The target was a DUF2993 domain-containing protein from Corynebacterium.

Target sequence: MPPQLASTPLALPEIPGLDFEPPAPVEGMGLPSGTTYTVQSDSTALTGNVKLSYVTIDTAQGPRAAIRVDADRVVLDNLRVRFPSSFEGTPDQWQRSGPGVTTTLTGNFHIFVQSMKVTPQIAGIALPVPIELNAEMVGEELAQKLKQVGAGTPDALSENLVMLDGTMETYYISSDIFMGDFLTISE

Starting minibinder: MSRRIEAIVRDADGRVIERREGPPMTLPPIITLYVIENDPDPRRIRIRYRDGDRLVEIIITDEP

All structures and binding effects described here were predicted by computation, not measured.

## Mutant 1: position 36

Carrying isoleucine 36 to arginine, the binder was predicted to bind less well than the starting design, which remained the incumbent. Ile36 had rested against target Tyr37 and Phe83 while pairing its backbone with Ile173. Arginine kept these contacts, reached target Val81 and hydrogen-bonded to Gln95, although binder Leu27 lost target Ile185. Placing a charge among hydrophobic side chains plausibly cost more than the new bond repaid.

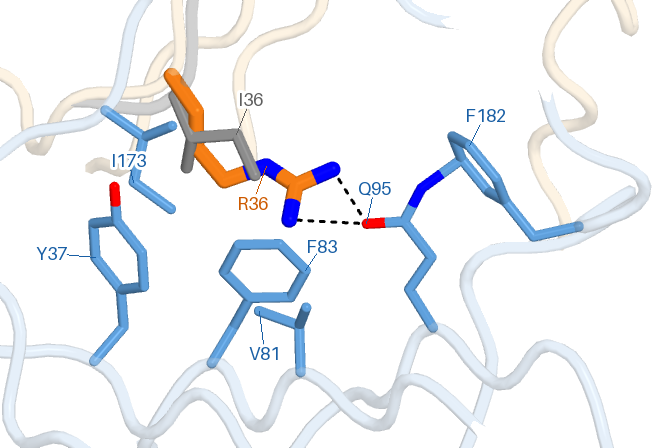
Isoleucine 36 to arginine, with the old side chain gray, the new one orange, and target residues including Tyr37, Phe83 and Gln95 blue. Only one of the repeated predictions is pictured each time, with dashes for its possible hydrogen bonds; the discussion ignores those that don't recur across predictions.

## Mutant 2: positions 36 and 62

The modeled complex suggested that isoleucine 36 to glutamine with aspartate 62 to glutamate loosened binding relative to the incumbent. Gln36 retained isoleucine's partners, and Glu62 added a hydrogen bond to target Ser85. Contacts appeared elsewhere too, but binder Ile47 left target Phe83. Poorer hydrophobic cover for that ring may have outweighed the gains.

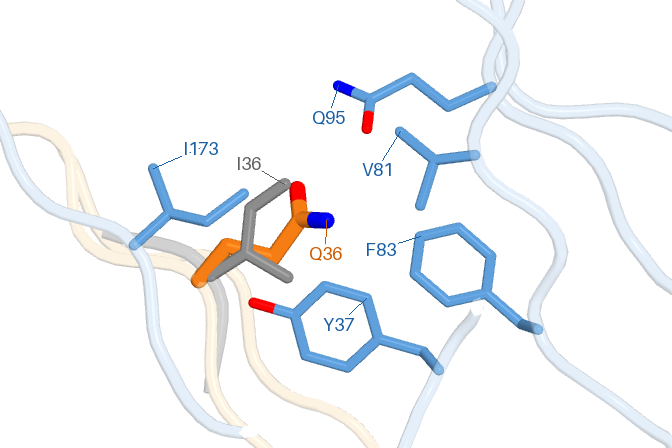
Isoleucine 36 to glutamine, beside target Tyr37, Phe83 and Ile173.

## Mutant 3: positions 33, 34 and 36

Leucine 33 to asparagine, tyrosine 34 to glutamate and isoleucine 36 to asparagine were expected to leave the binder far less able to bind. No reliable complex emerged. The original residues had paired backbones with target Asp176, Ser175 and Ile173, and Tyr34 had covered target Leu105 and Phe178. Backbone pairing presumably needed hydrophobic support.

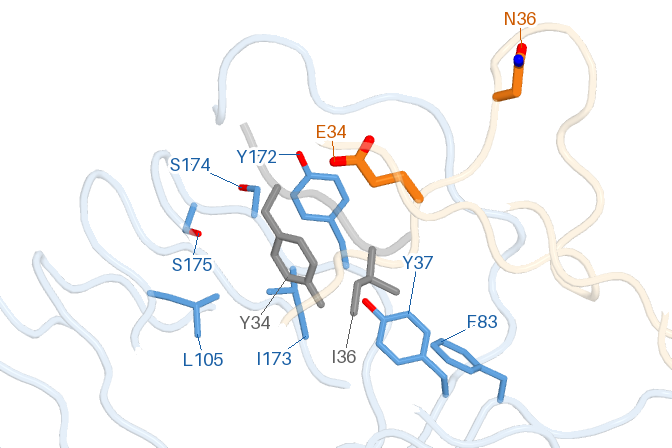
Tyrosine 34 to glutamate and isoleucine 36 to asparagine, overlaid on the incumbent's pose near target Tyr37, Phe83 and Leu105.

## Mutant 4: position 40

Proline 40 to alanine left the binder with tighter predicted binding, and this mutant became the incumbent. In its loop, Pro40 had leaned on target Leu31, whereas alanine only grazed target Leu31, Ser33 and Ala60. The contacts did not explain the gain, though removing proline's backbone constraint may have let the loop settle.

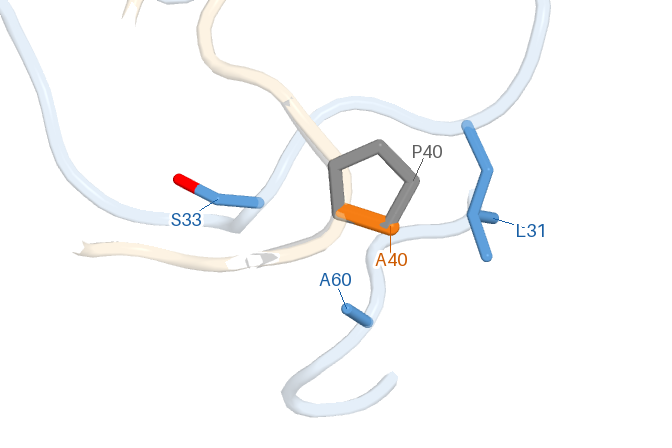
Proline 40 to alanine, near target Leu31, Ser33 and Ala60.

## Mutant 5: positions 36 and 62

With isoleucine 36 to tryptophan and aspartate 62 to tyrosine, the binder was severely impaired in computed binding and could not be placed with confidence. Tryptophan may have crowded target Tyr37 and Phe83, while tyrosine may have disrupted aspartate's hydrogen bonds to target Ser86.

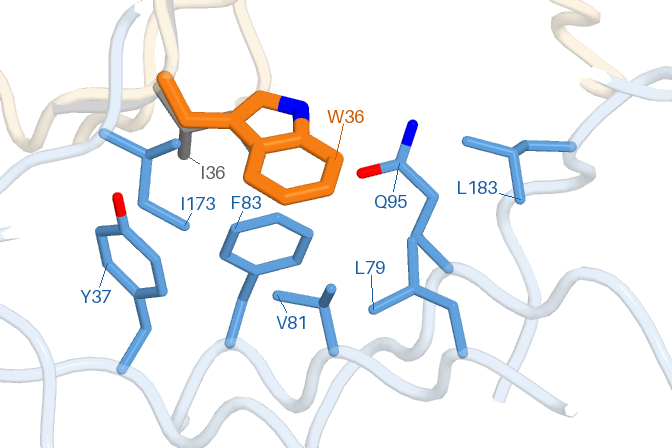
Isoleucine 36 to tryptophan, among target Tyr37, Val81, Phe83 and Ile173.

## Mutant 6: positions 35 and 38

Modeling suggested that valine 35 to threonine with asparagine 38 to methionine weakened binding. Residue 35 traded target Tyr172 for Ser174. Asn38 had hydrogen-bonded to target Ser33 and Thr35, whereas methionine merely lay against target Thr35 and Tyr37, apparently a poor exchange.

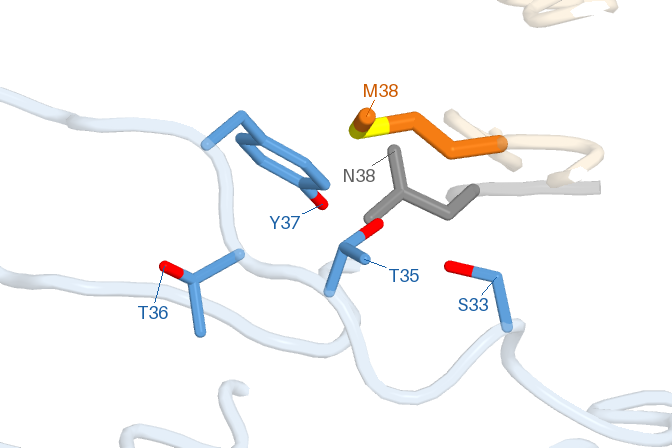
Asparagine 38 to methionine, beside target Ser33, Thr35 and Tyr37.

## Mutant 7: positions 32 and 38

Threonine 32 to valine with asparagine 38 to tyrosine was predicted to leave the binder less able to bind. Residue 32 had little contact in either form. Tyr38 spread across target Ser33, Thr35, Thr36 and Tyr37 without asparagine's hydrogen bonds, again suggesting that more surface could not replace them.

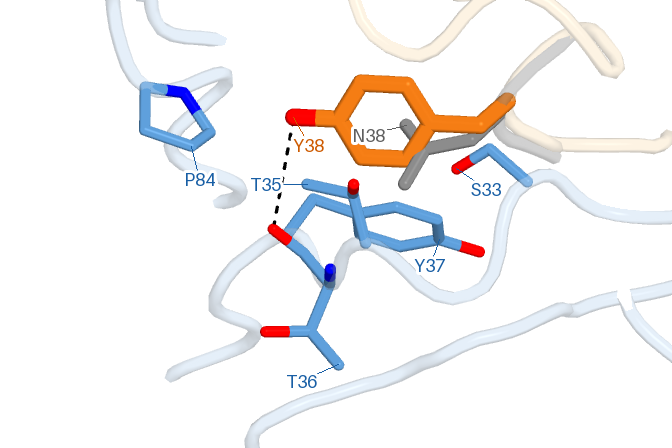
Asparagine 38 to tyrosine, beside target Ser33, Thr35, Thr36 and Tyr37.

## Mutant 8: positions 3, 31 and 62

Arginine 3 to tyrosine, isoleucine 31 to valine and aspartate 62 to proline left predicted binding much weaker, with no dependable pose. In the incumbent, Arg3 had bonded to the target backbone at Phe83 and Pro84, Asp62 to target Ser86, and Ile31 had touched target Phe178. Losing polar anchors around the same target loop was a plausible cause.

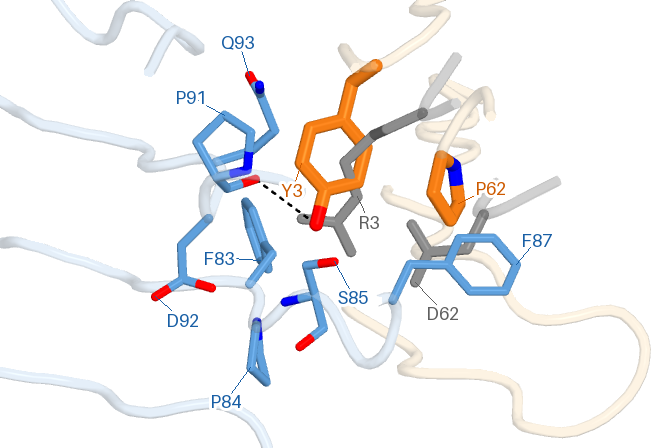
Arginine 3 to tyrosine and aspartate 62 to proline, around target Phe83, Pro84, Ser85 and Phe87.

## Mutant 9: positions 33, 36 and 38

Bearing leucine 33 to serine, isoleucine 36 to aspartate and asparagine 38 to aspartate, the binder fell far below the incumbent in modeled binding. Its placement was too uncertain to read contacts. A carboxylate would likely suit target Tyr37 and Phe83 poorly, and Asp38 lacked asparagine's side-chain hydrogen-bond donor.

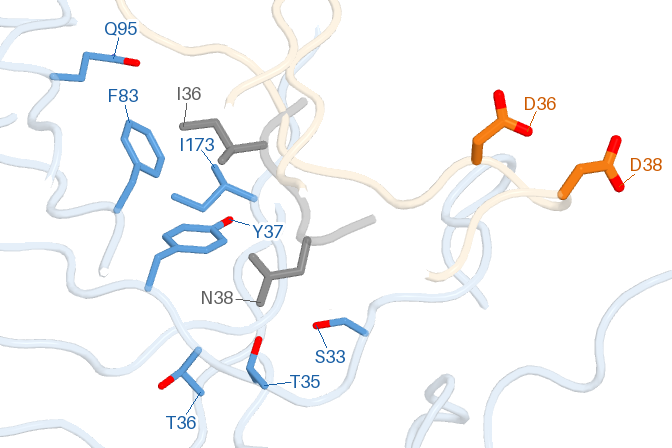
Isoleucine 36 and asparagine 38 each to aspartate, overlaid on the incumbent's pose near target Ser33, Thr35, Tyr37 and Phe83.

## Mutant 10: positions 27, 45 and 60

The model indicated that leucine 27 to methionine, isoleucine 45 to phenylalanine and isoleucine 60 to leucine left binding about the same, so the incumbent stayed. Phe45 kept target Phe83 and added Tyr37 and Pro84. Residue 27 shifted its side chain from target Ile185 to Leu183, and Leu60 preserved isoleucine's contacts. These hydrophobic exchanges seemed tolerated, though opposing effects could have canceled.

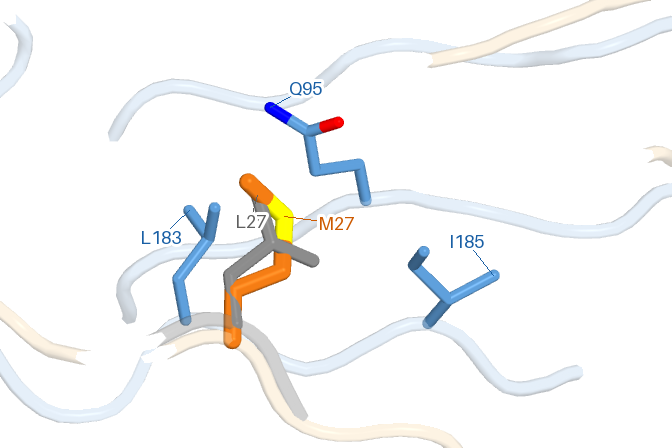
Leucine 27 to methionine, near target Gln95, Leu183 and Ile185.

## Mutant 11: positions 34 and 45

Tyrosine 34 to phenylalanine with isoleucine 45 to tyrosine was expected to make the binder better able to bind, and both joined Ala40 in the incumbent. Phe34 gave up a hydrogen bond to target Gln95 but still covered Leu105 and Phe178, so the hydroxyl appeared dispensable. Tyr45 extended from target Phe83 to Tyr37 and Pro84. Phe45 had reached the same partners without a net gain, so those contacts alone did not establish the cause.

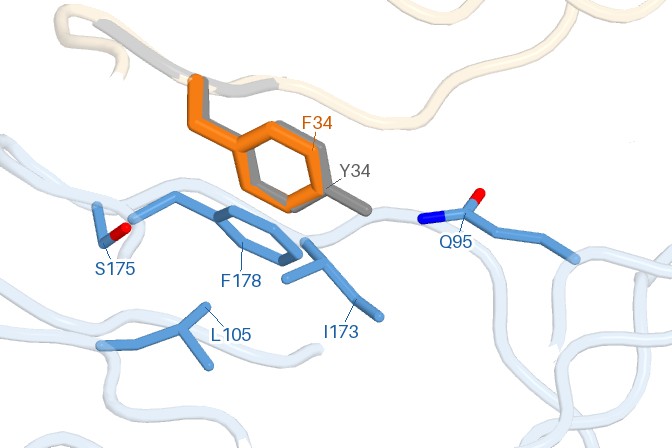
Tyrosine 34 to phenylalanine, among target Gln95, Leu105 and Phe178.

## Mutant 12: positions 29, 36 and 38

Proline 29 to serine, isoleucine 36 to glutamine and asparagine 38 to histidine left the binder holding far less tightly in the prediction, without a trustworthy pose. Pro29 had offered only a backbone bond to target Gly180, making disturbance of Ile36's packing and Asn38's hydrogen bonds the likelier explanation.

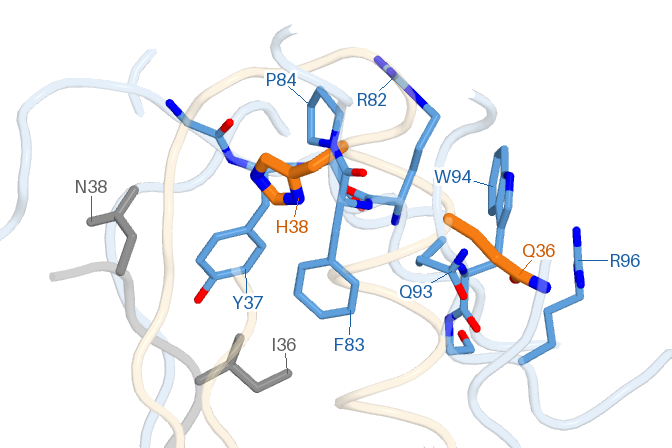
Isoleucine 36 to glutamine and asparagine 38 to histidine, overlaid on the incumbent's pose with target Tyr37, Phe83 and Gln95.

## Mutant 13: positions 1 and 38

Carrying methionine 1 to leucine and asparagine 38 to leucine, the binder was greatly impaired in predicted binding. Leu1 still met target Phe87. Leu38 touched target Thr35, Thr36 and Tyr37 but made no hydrogen bonds, and binder Leu27 lost target Phe178. Since leucine resembles asparagine in size, polarity seemed to matter at position 38.

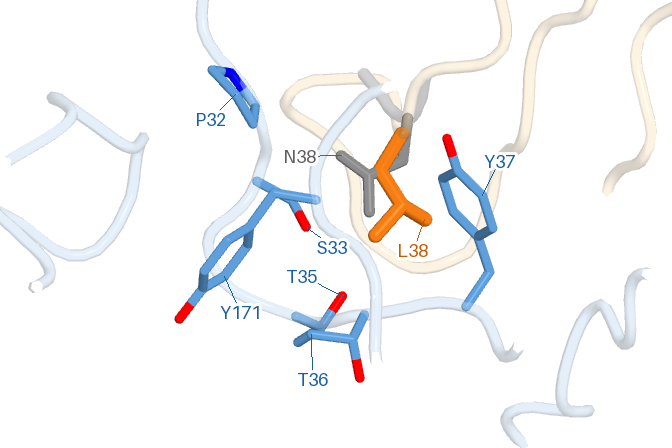
Asparagine 38 to leucine, beside target Ser33, Thr35, Thr36 and Tyr37.

## Mutant 14: positions 36 and 38

The calculation suggested that isoleucine 36 to methionine with asparagine 38 to histidine sharply loosened binding. No convincing arrangement was found. Methionine, though hydrophobic, lacked isoleucine's strand-favoring branch, and histidine may have fitted target Ser33 and Thr35 poorly; their effects could not be separated.

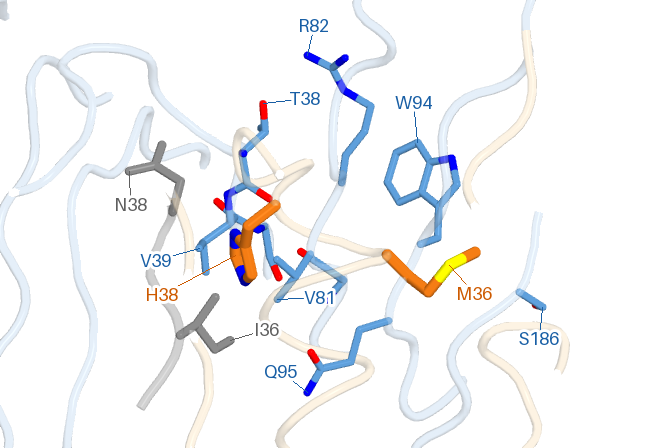
Isoleucine 36 to methionine and asparagine 38 to histidine, overlaid on the incumbent's pose with target Val39, Val81 and Gln95.

## Mutant 15: positions 3, 35 and 42

Arginine 3 to leucine, valine 35 to aspartate and proline 42 to serine were predicted to leave the binder much less able to bind, and it adopted a different pose. Leu3 lost arginine's bonds to target Phe83 and Pro84, Asp35 left target Tyr172, and Ser42 lost proline's contact with target Thr35. Each loss could have been a cause or a consequence of the move.

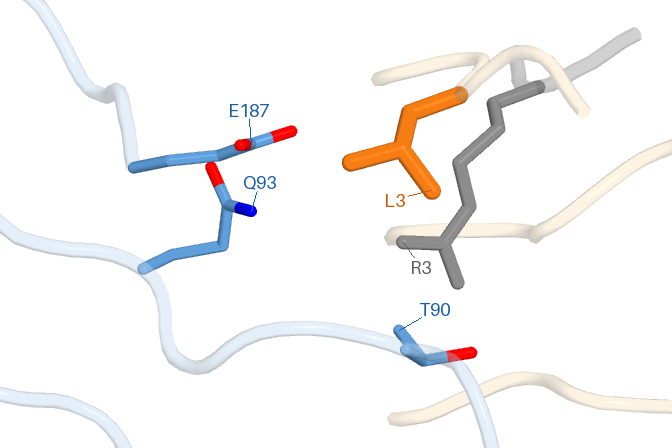
Arginine 3 to leucine, with the old binder overlaid on the new pose near target Thr90, Gln93 and Glu187.

## Mutant 16: positions 5, 25 and 38

Isoleucine 5 to asparagine, methionine 25 to tryptophan and asparagine 38 to threonine left modeled binding tighter, and all entered the incumbent. Asn5 turned simple contact with target Gln93 into a hydrogen bond. Trp25 kept the backbone bond to target Ile185 and also packed against it. Thr38, small and polar, still hydrogen-bonded to target Ser33 and the Thr35 backbone while touching Tyr37. Other contacts shifted, with binder Arg43 gaining a bond to target Ser86. No single mutation could be credited.

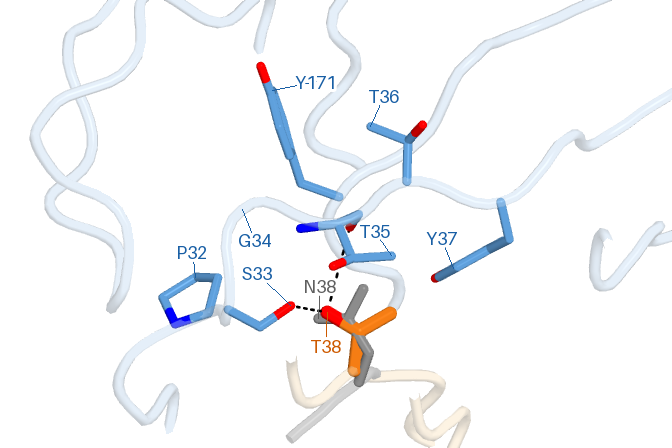
Asparagine 38 to threonine, beside target Ser33, Thr35 and Tyr37.

## Mutant 17: position 30

With isoleucine 30 to valine, the binder was essentially unchanged in predicted binding, and the incumbent was retained. The shorter side chain still reached target Met179, which apparently sufficed. Elsewhere, binder Arg3 lost its bonds to the target backbone, Asp62 gained target Ser85, and Pro64 replaced Met1 against target Phe87.

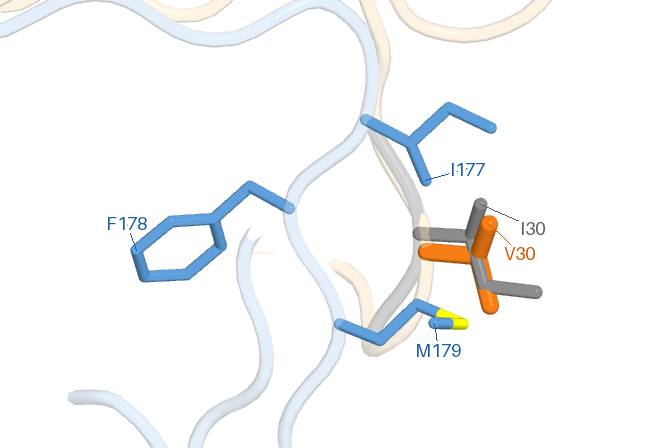
Isoleucine 30 to valine, near target Ile177, Phe178 and Met179.

## The design and its target

The best design was mutant 16, predicted to bind far better than the start. It carried Asn5, Trp25, Phe34, Thr38, Ala40 and Tyr45.

Final sequence: MSRRNEAIVRDADGRVIERREGPPWTLPPIITLFVIETDADPRRYRIRYRDGDRLVEIIITDEP

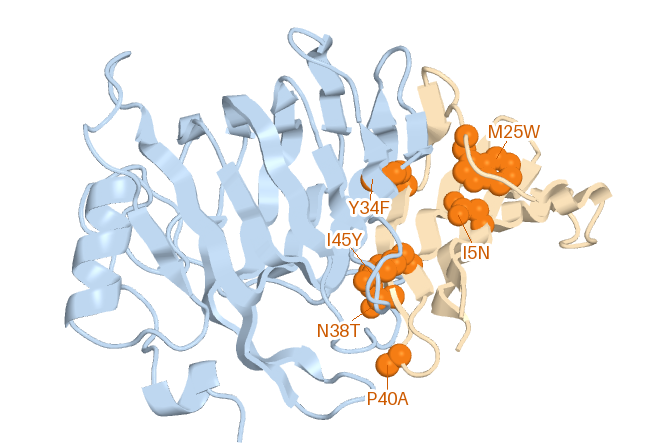
The final complex, with the target pale blue, the binder pale orange and the side chains that differ from the start as orange spheres.

The predictions favored a binder whose residues 25 to 36 paired backbones with the target between Ile173 and Ile185, supported by hydrophobic side chains. These included an aromatic ring at 34 against target Leu105 and Phe178, and isoleucine at 36 against target Tyr37 and Phe83. Binder Tyr45, Ile47 and Ile60 also surrounded target Phe83, while binder Trp25 covered target Ile185.

Around this core, they favored a small, neutral hydrogen-bonding residue at 38, threonine or asparagine, and alanine over proline at 40. The best design also used Arg3 and Asp62 to anchor target residues 83 to 87, and Asn5 to meet target Gln93.

They disfavored charged, polar or oversized replacements at 36, and even methionine appeared only in a losing mutant. They likewise disfavored bulky, nonpolar or charged residues at 38, polar ones at 35, and replacing Arg3 or Asp62. Most of these mutations came in combinations, so the preferences at individual positions remained inferences.